Substitutions in a nanobody against a bacterial DUF5615 protein

The target is a bacterial protein containing a DUF5615 domain, and the sequence used here may cover only one domain of it. The binding site combines a helical surface with neighbouring loops.

Target sequence: MKVLFDQGVPAPLRTFLSGHSVETAYEKGWQQLKNGELLNEAEQSNYDIFITTDQNLKYQQALANRRISIIVLSTTSWPKIRTQTSLVIAAIDRAKSNSFEEVLFNT

The binder is a nanobody of 113 residues, numbered sequentially along its chain rather than by an antibody convention.

Starting sequence: EVQLVESGGGVVQPGGSLRLSCVASRIIPRLDVAAWYRQTPGNQRDWLATITSRDITYYADSVKGRFTVSRDNAKNTVYLQMNSLRPEDTALYYCRDSITGYWGQGTLVTVSS

Co-folded model of the target and the binder:
Amino acid sequence: MKVLFDQGVPAPLRTFLSGHSVETAYEKGWQQLKNGELLNEAEQSNYDIFITTDQNLKYQQALANRRISIIVLSTTSWPKIRTQTSLVIAAIDRAKSNSFEEVLFNT
Amino acid sequence: EVQLVESGGGVVQPGGSLRLSCVASRIIPRLDVAAWYRQTPGNQRDWLATITSRDITYYADSVKGRFTVSRDNAKNTVYLQMNSLRPEDTALYYCRDSITGYWGQGTLVTVSS
């Protein structure tokens, strides 16, 4: 699948997603876009999944009609994410058009 | 070079059971995160279940309570136990390595009276 990382997502996570095409907002030149603009660009570029650490996204956007799947990581901490990357991979497995899921990381 | 091989498909009556197996080949030395999908003609592959390296399992609502995913790491094998099968479970069933994205060739399950 074609996956876009928001700038808050730790870049090393991409090495655990080798079965997917992963790009970052920075690599696309989209680092200045606000959430609504970023999601619009991602959909127009045919990304399947948008991964973000912005936990407020569910309150900021009407998500019901977007085709892109949204995954929210509950932490920006690479040490916490690194030991639990299978939770992110499983969330990607569950992702469908228009889906929204928050991945919670425990210690 | 075959990466994943599904087996155990066949014809079964409604209410019946089947156990599918997925064996990983040399290219995939360990199935850390594996998933099962199914596909009916003209449709996308539907996710059914995922099992993680810590044996945490996830199920689609359509199969929860009827299907069980499990693993045997010594055999590099993942299983899908399918109980209480219905005609709508008729599909081609695929195993996937969720990390590398490799797919198996599929095994056909037909639920027919």

All structures and binding effects described here come from computation, not from experiment.

At the start, the nanobody's V33 in CDR1 lies against target S86 and I89, and framework W47 rests on target D93 and R94. In CDR2, T50 touches target A90 and hydrogen bonds to D93, T52 meets S86, and Y58 covers A90 and R94. In CDR3, S98 hydrogen bonds to target D93, while I99 touches I89 and bonds through its backbone to the loop at S18 and G19. This design is the first baseline, meaning the best design so far, from which each variant is made and against which it is judged.

The first variant changes T to K at position 52 and S to Y at position 98. It is predicted to weaken binding greatly. No reliable bound structure emerges, so the new contacts are unknown. Tyrosine may be too large to reproduce the hydrogen bond from S98 to target D93, though the lysine near target S86 could also be responsible.

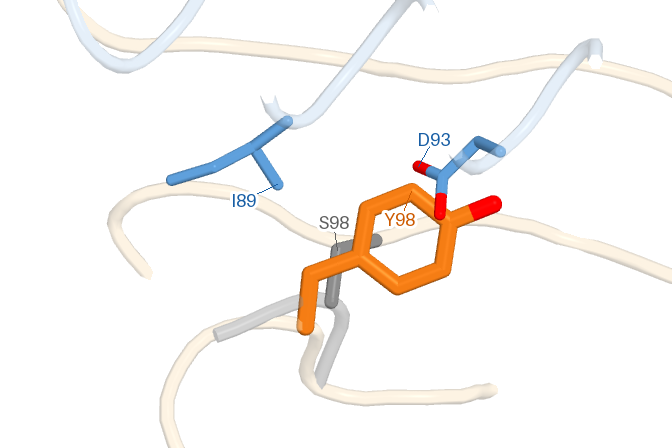
S to Y at position 98, overlaid on the baseline pose near target I89 and D93, with the old side chain gray, the new one orange and target residues blue. Dashes in these pictures mark polar contacts in a single prediction; the description keeps to bonds found in a majority of the models.

With T to V at position 50 and R to Y at position 96, the modelled interaction gets much weaker, and the binder finds no dependable placement. Valine has threonine's shape but lacks the hydroxyl that bonds to target D93. R96, in CDR3, only grazes the target here, but replacing it removes a positive charge near that same aspartate.

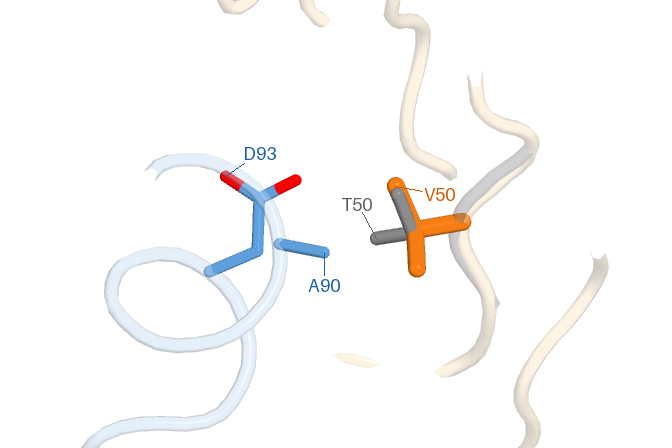
T to V at position 50, overlaid on the baseline pose beside target A90 and D93.

Changing Y to D at position 58 and T to Y at position 100 is predicted to impair binding severely. The ring lying on target A90 and R94 disappears, while a bulky one appears in CDR3 where T100 brushed target S18 and G19. Without a trustworthy complex, neither substitution can be singled out.

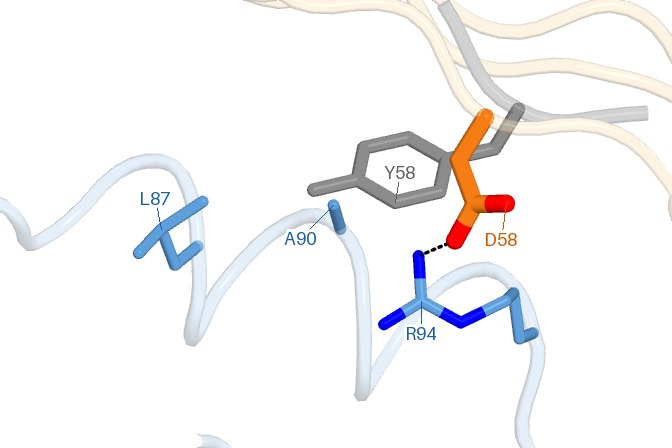
Y to D at position 58, with target L87, A90 and R94.

Next come T to D at position 52 and S to Y at position 53, which are predicted to weaken binding sharply. Both original CDR2 residues lie by target S86, although S53 hardly reaches it. The binding geometry becomes uncertain, perhaps because a charge or a large ring fits poorly against this part of the helix.

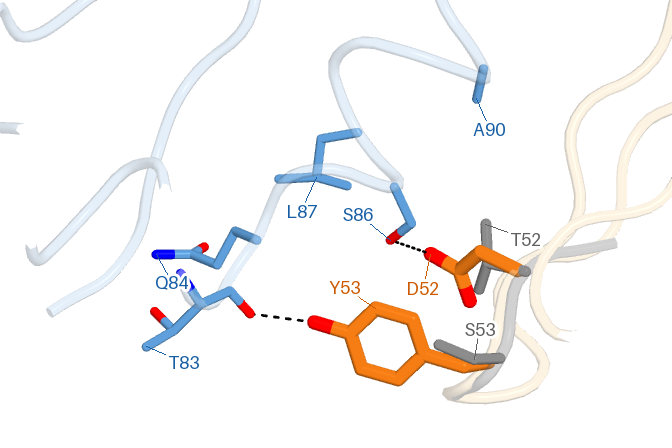
T to D at position 52 and S to Y at position 53, near target T83, Q84, S86, L87 and A90.

For Y to F at position 58 with S to T at position 98, the modelled interaction gets far weaker, with no convincing pose. Both substitutions are conservative: phenylalanine keeps the ring that covered target A90 and R94, and threonine keeps a hydroxyl for D93. The added methyl might crowd position 98, but the contacts offer no clear explanation.

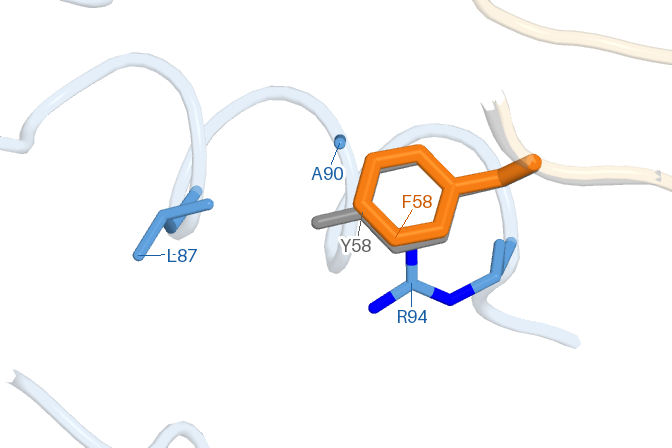
Y to F at position 58, overlaid on the baseline pose near target L87, A90 and R94.

The variant with R to G at position 54 and I to P at position 99 is predicted to strengthen binding. R54 in CDR2 only skimmed target Q84, and glycine makes no lasting contact. P99 still rests on target I89, and its backbone now pairs with the backbone of S18 as well as G19. Proline restricts chain motion and may hold CDR3 in a suitable shape, although its effect is not separated from the glycine's. Both substitutions enter the baseline.

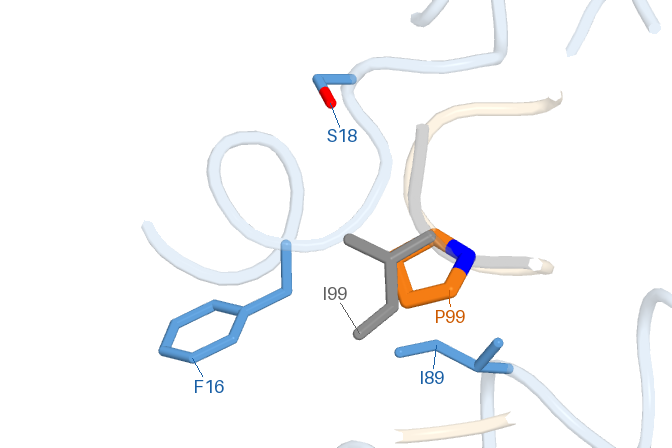
I to P at position 99, with target F16, S18 and I89.

Substituting T to R at position 100 and G to D at position 101 is predicted to improve binding. R100 stays at the fringe of target S18 and G19. Whereas G101 scarcely met the target, D101 hydrogen bonds to the backbone of M1 and lies against H20, plausibly securing the end of CDR3. Elsewhere, the binder's R96 gains a salt bridge to target D93, and framework Y37 settles against D93 and bonds to its backbone, while Y58 loses touch with R94. The pair is carried forward.

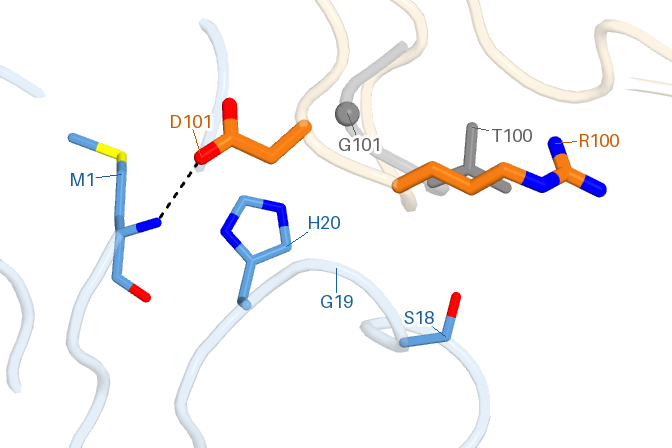
G to D at position 101 and T to R at position 100, beside target M1, S18, G19 and H20.

On this baseline, R to W at position 96 and S to R at position 98 are predicted to impair binding heavily. Tryptophan cannot form the salt bridge to target D93. Arginine might seem a good partner for that aspartate, but S98 already bonds to it while its backbone bonds to target H20, suggesting little room for a long side chain. No credible complex is obtained.

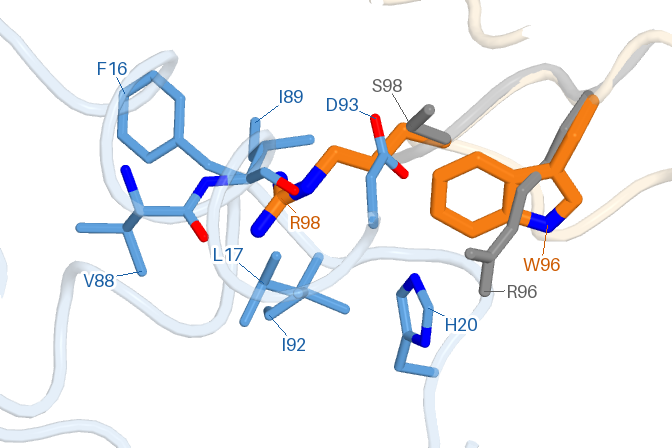
S to R at position 98 and R to W at position 96, overlaid on the baseline pose among target F16, L17, H20, V88, I89, I92 and D93.

When V to A at position 33 accompanies S to K at position 98, the modelled interaction gets much weaker and the pose is unresolved. Alanine offers less surface to target S86 and I89, and lysine replaces the short hydroxyl group bonded to D93. An opposite charge may be of little use if the side chain does not fit.

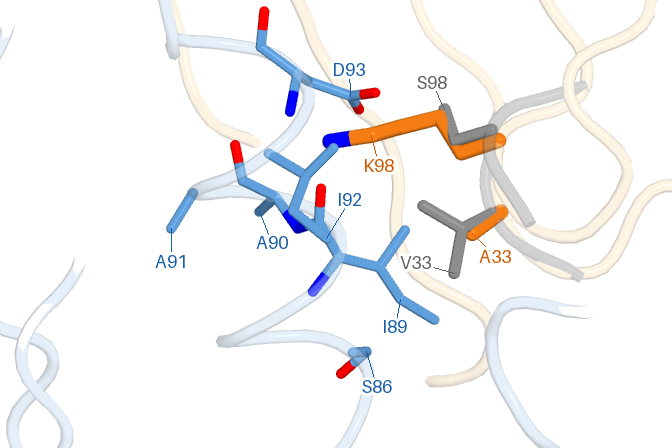
S to K at position 98 and V to A at position 33, overlaid on the baseline pose near target S86, I89, A90, A91, I92 and D93.

Combining Y to F at position 58 with R to T at position 96 is predicted to weaken binding greatly, again without a reliable structure. Phenylalanine could in principle still cover target A90, whereas threonine cannot supply the salt bridge to D93. The lost charge is a natural suspect, but the phenylalanine also appeared in an earlier unfavorable pair.

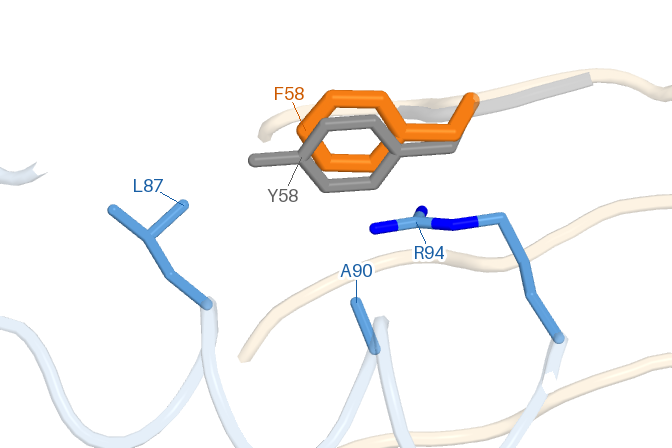
Y to F at position 58, overlaid on the baseline pose beside target L87, A90 and R94.

The substitutions Y to R at position 58 and R to K at position 100 are predicted to impair binding severely. Lysine preserves the charge at a peripheral position by target S18 and G19. The new arginine replaces a ring on target A90 and brings positive charge close to R94. Repulsion is plausible, though the pose is too uncertain to show it.

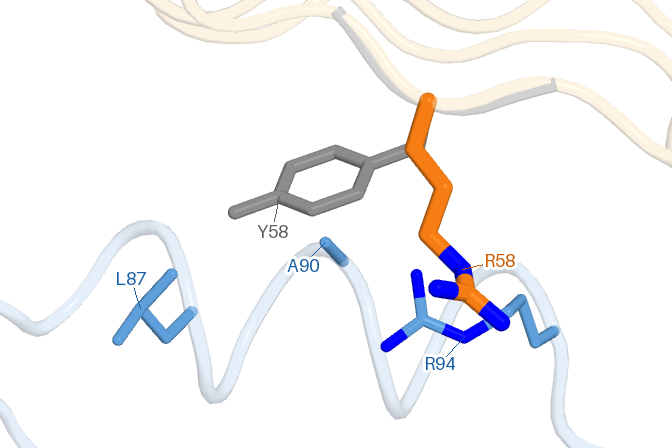
Y to R at position 58, overlaid on the baseline pose near target L87, A90 and R94.

With A to Y at position 35 and T to R at position 50, the modelled interaction gets far weaker. A35 in CDR1 sits against target D93, and T50 bonds to D93 while touching A90. Both replacements are much larger and may keep the binder from approaching the helix, consistent with the lack of a settled pose.

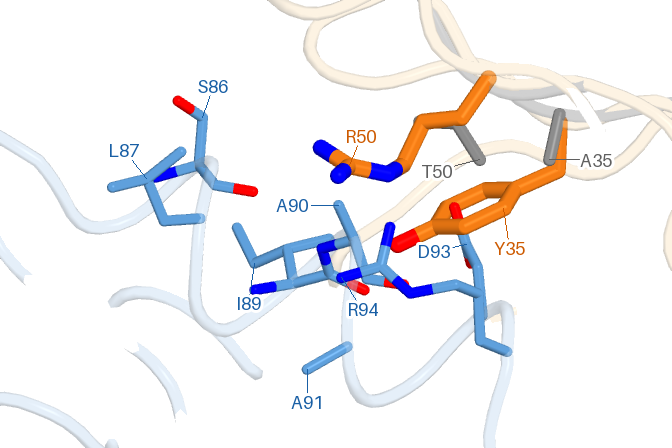
T to R at position 50 and A to Y at position 35, overlaid on the baseline pose against target S86, L87, I89, A90, A91, D93 and R94.

Changing A to P at position 35 and Y to S at position 58 is predicted to weaken binding markedly. P35 still touches target D93, and S58 trades contact with A90 for a hydrogen bond to R94. The binder's V33 also reaches A90, and P99 gains a backbone bond to S18. However, T50 loses its hold on A90 and D93, and Y37 no longer lies against D93. Proline may distort its strand, and the central losses seem to outweigh the gains.

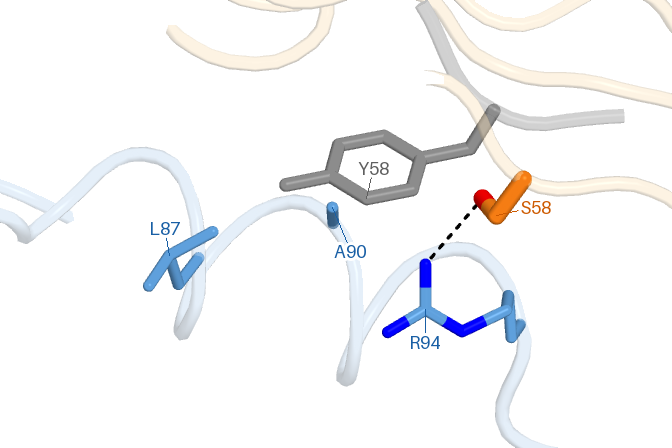
Y to S at position 58, with target L87, A90 and R94.

A variant carrying T to K at position 50 and T to V at position 52 is predicted to impair binding greatly, and it has no dependable pose. Valine is a modest change beside target S86. Lysine is much longer than the threonine that fitted against A90 and bonded to D93, so crowding at position 50 seems the likelier cause.

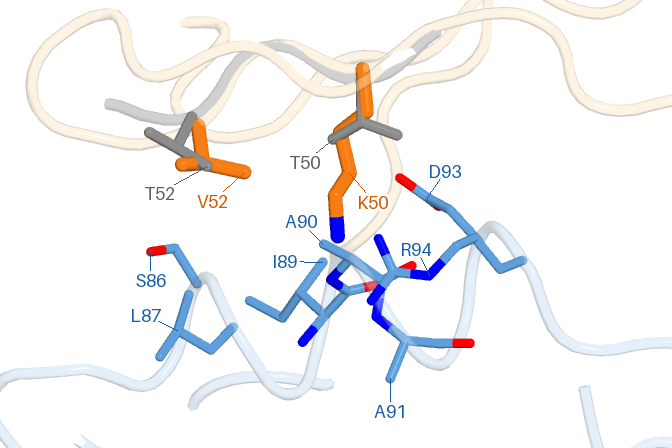
T to K at position 50 and T to V at position 52, overlaid on the baseline pose near target S86, L87, I89, A90, A91, D93 and R94.

Restoring the starting residues with P to I at position 99 and R to T at position 100 makes the modelled interaction much weaker. I99 keeps the contact with target I89 and the backbone pairing with G19, but not that with S18. T100 brushes only G19. Since G54 and D101 remain, the result suggests that P99, R100 or both contribute in their own right.

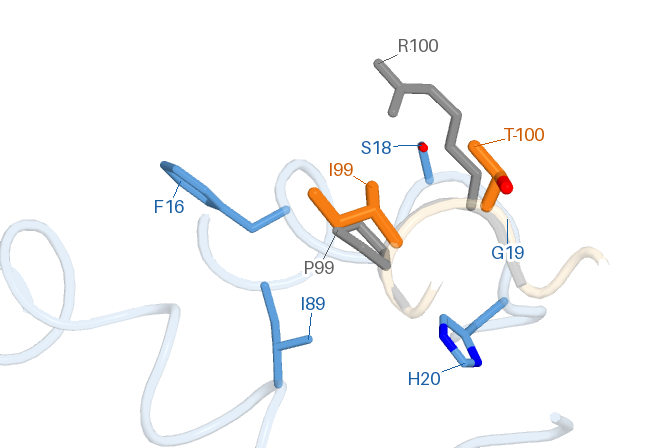
P to I at position 99 and R to T at position 100, beside target F16, S18, G19, H20 and I89.

Pairing T to I at position 52 with Y to D at position 58 is predicted to strengthen binding. I52 keeps the contact with target S86 using a larger nonpolar side chain. D58 gives up the ring's contact with A90 and forms a salt bridge with R94. The same aspartate fared poorly earlier, with another partner substitution and on a baseline where Y58 still touched R94, so an unfavorable pair need not rule out either member. This variant becomes the baseline.

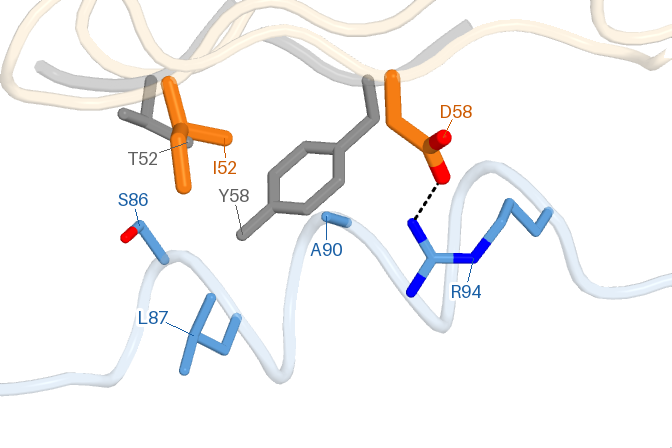
T to I at position 52 and Y to D at position 58, with target S86, L87, A90 and R94.

With S to N at position 53 and D to W at position 58, the modelled interaction gets weaker. N53, like serine, hardly touches target S86. W58 spreads over target L87, A90 and R94 but cannot keep the salt bridge. The binder's A35 and Y37 also stop resting on D93, and D101 loses its bond to M1, suggesting that the large ring shifts the binder at a cost elsewhere.

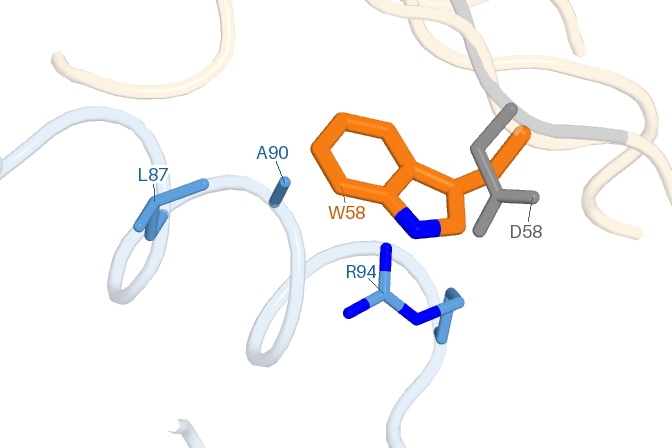
D to W at position 58, near target L87, A90 and R94.

Substituting V to Q at position 33 and P to E at position 99 is predicted to impair binding substantially. Q33 still meets target S86 and I89. E99 retains the backbone pairing with G19 but loses that with S18 and the contact with I89, while the binder's T50 parts from A90. Polar side chains probably make poor partners for the hydrophobic I89.

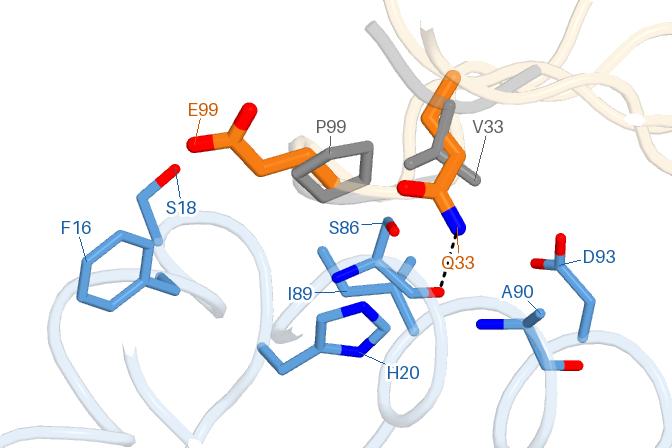
P to E at position 99 and V to Q at position 33, among target F16, S18, H20, S86, I89, A90 and D93.

The best design overall carries T to I at position 52, R to G at position 54, Y to D at position 58, I to P at position 99, T to R at position 100 and G to D at position 101. It is predicted to bind far more strongly than the starting nanobody, and its interface is modelled with confidence.

Final sequence: EVQLVESGGGVVQPGGSLRLSCVASRIIPRLDVAAWYRQTPGNQRDWLATIISGDITDYADSVKGRFTVSRDNAKNTVYLQMNSLRPEDTALYYCRDSPRDYWGQGTLVTVSS

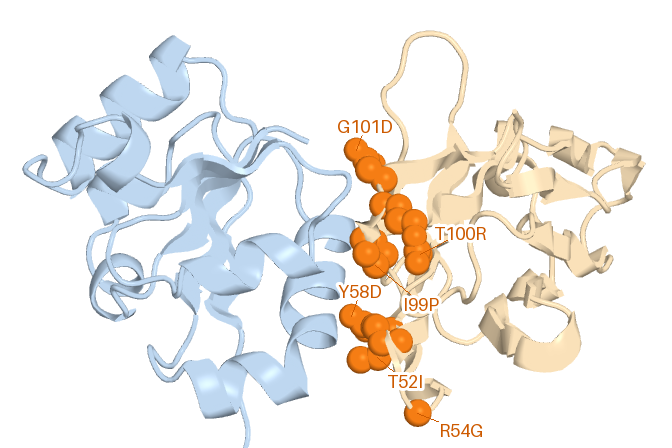
The whole final complex, with the target pale blue, the binder pale orange and the side chains that differ from the start shown as orange spheres.

The predictions favor a binder built around target D93, with short hydroxyl side chains at binder positions 50 and 98, arginine at 96 for a salt bridge, a small alanine at 35, and Y37 and W47 alongside. Along the helix, they favor nonpolar V33 and I52 against target S86 and I89, and an aspartate at 58 facing R94. At the target's loops, they favor P99 on I89 with its backbone paired to S18 and G19, followed by R100 and by D101, which reaches M1 and H20.

Because substitutions came in pairs, these preferences are inferences. Within that limit, the predictions argue against long or bulky residues at binder positions 35, 50 and 98, loss of the charge at 96, a positive charge at 58, and polar residues facing target I89. They also discourage adding contact at the edge of the site when it loosens the fit around D93.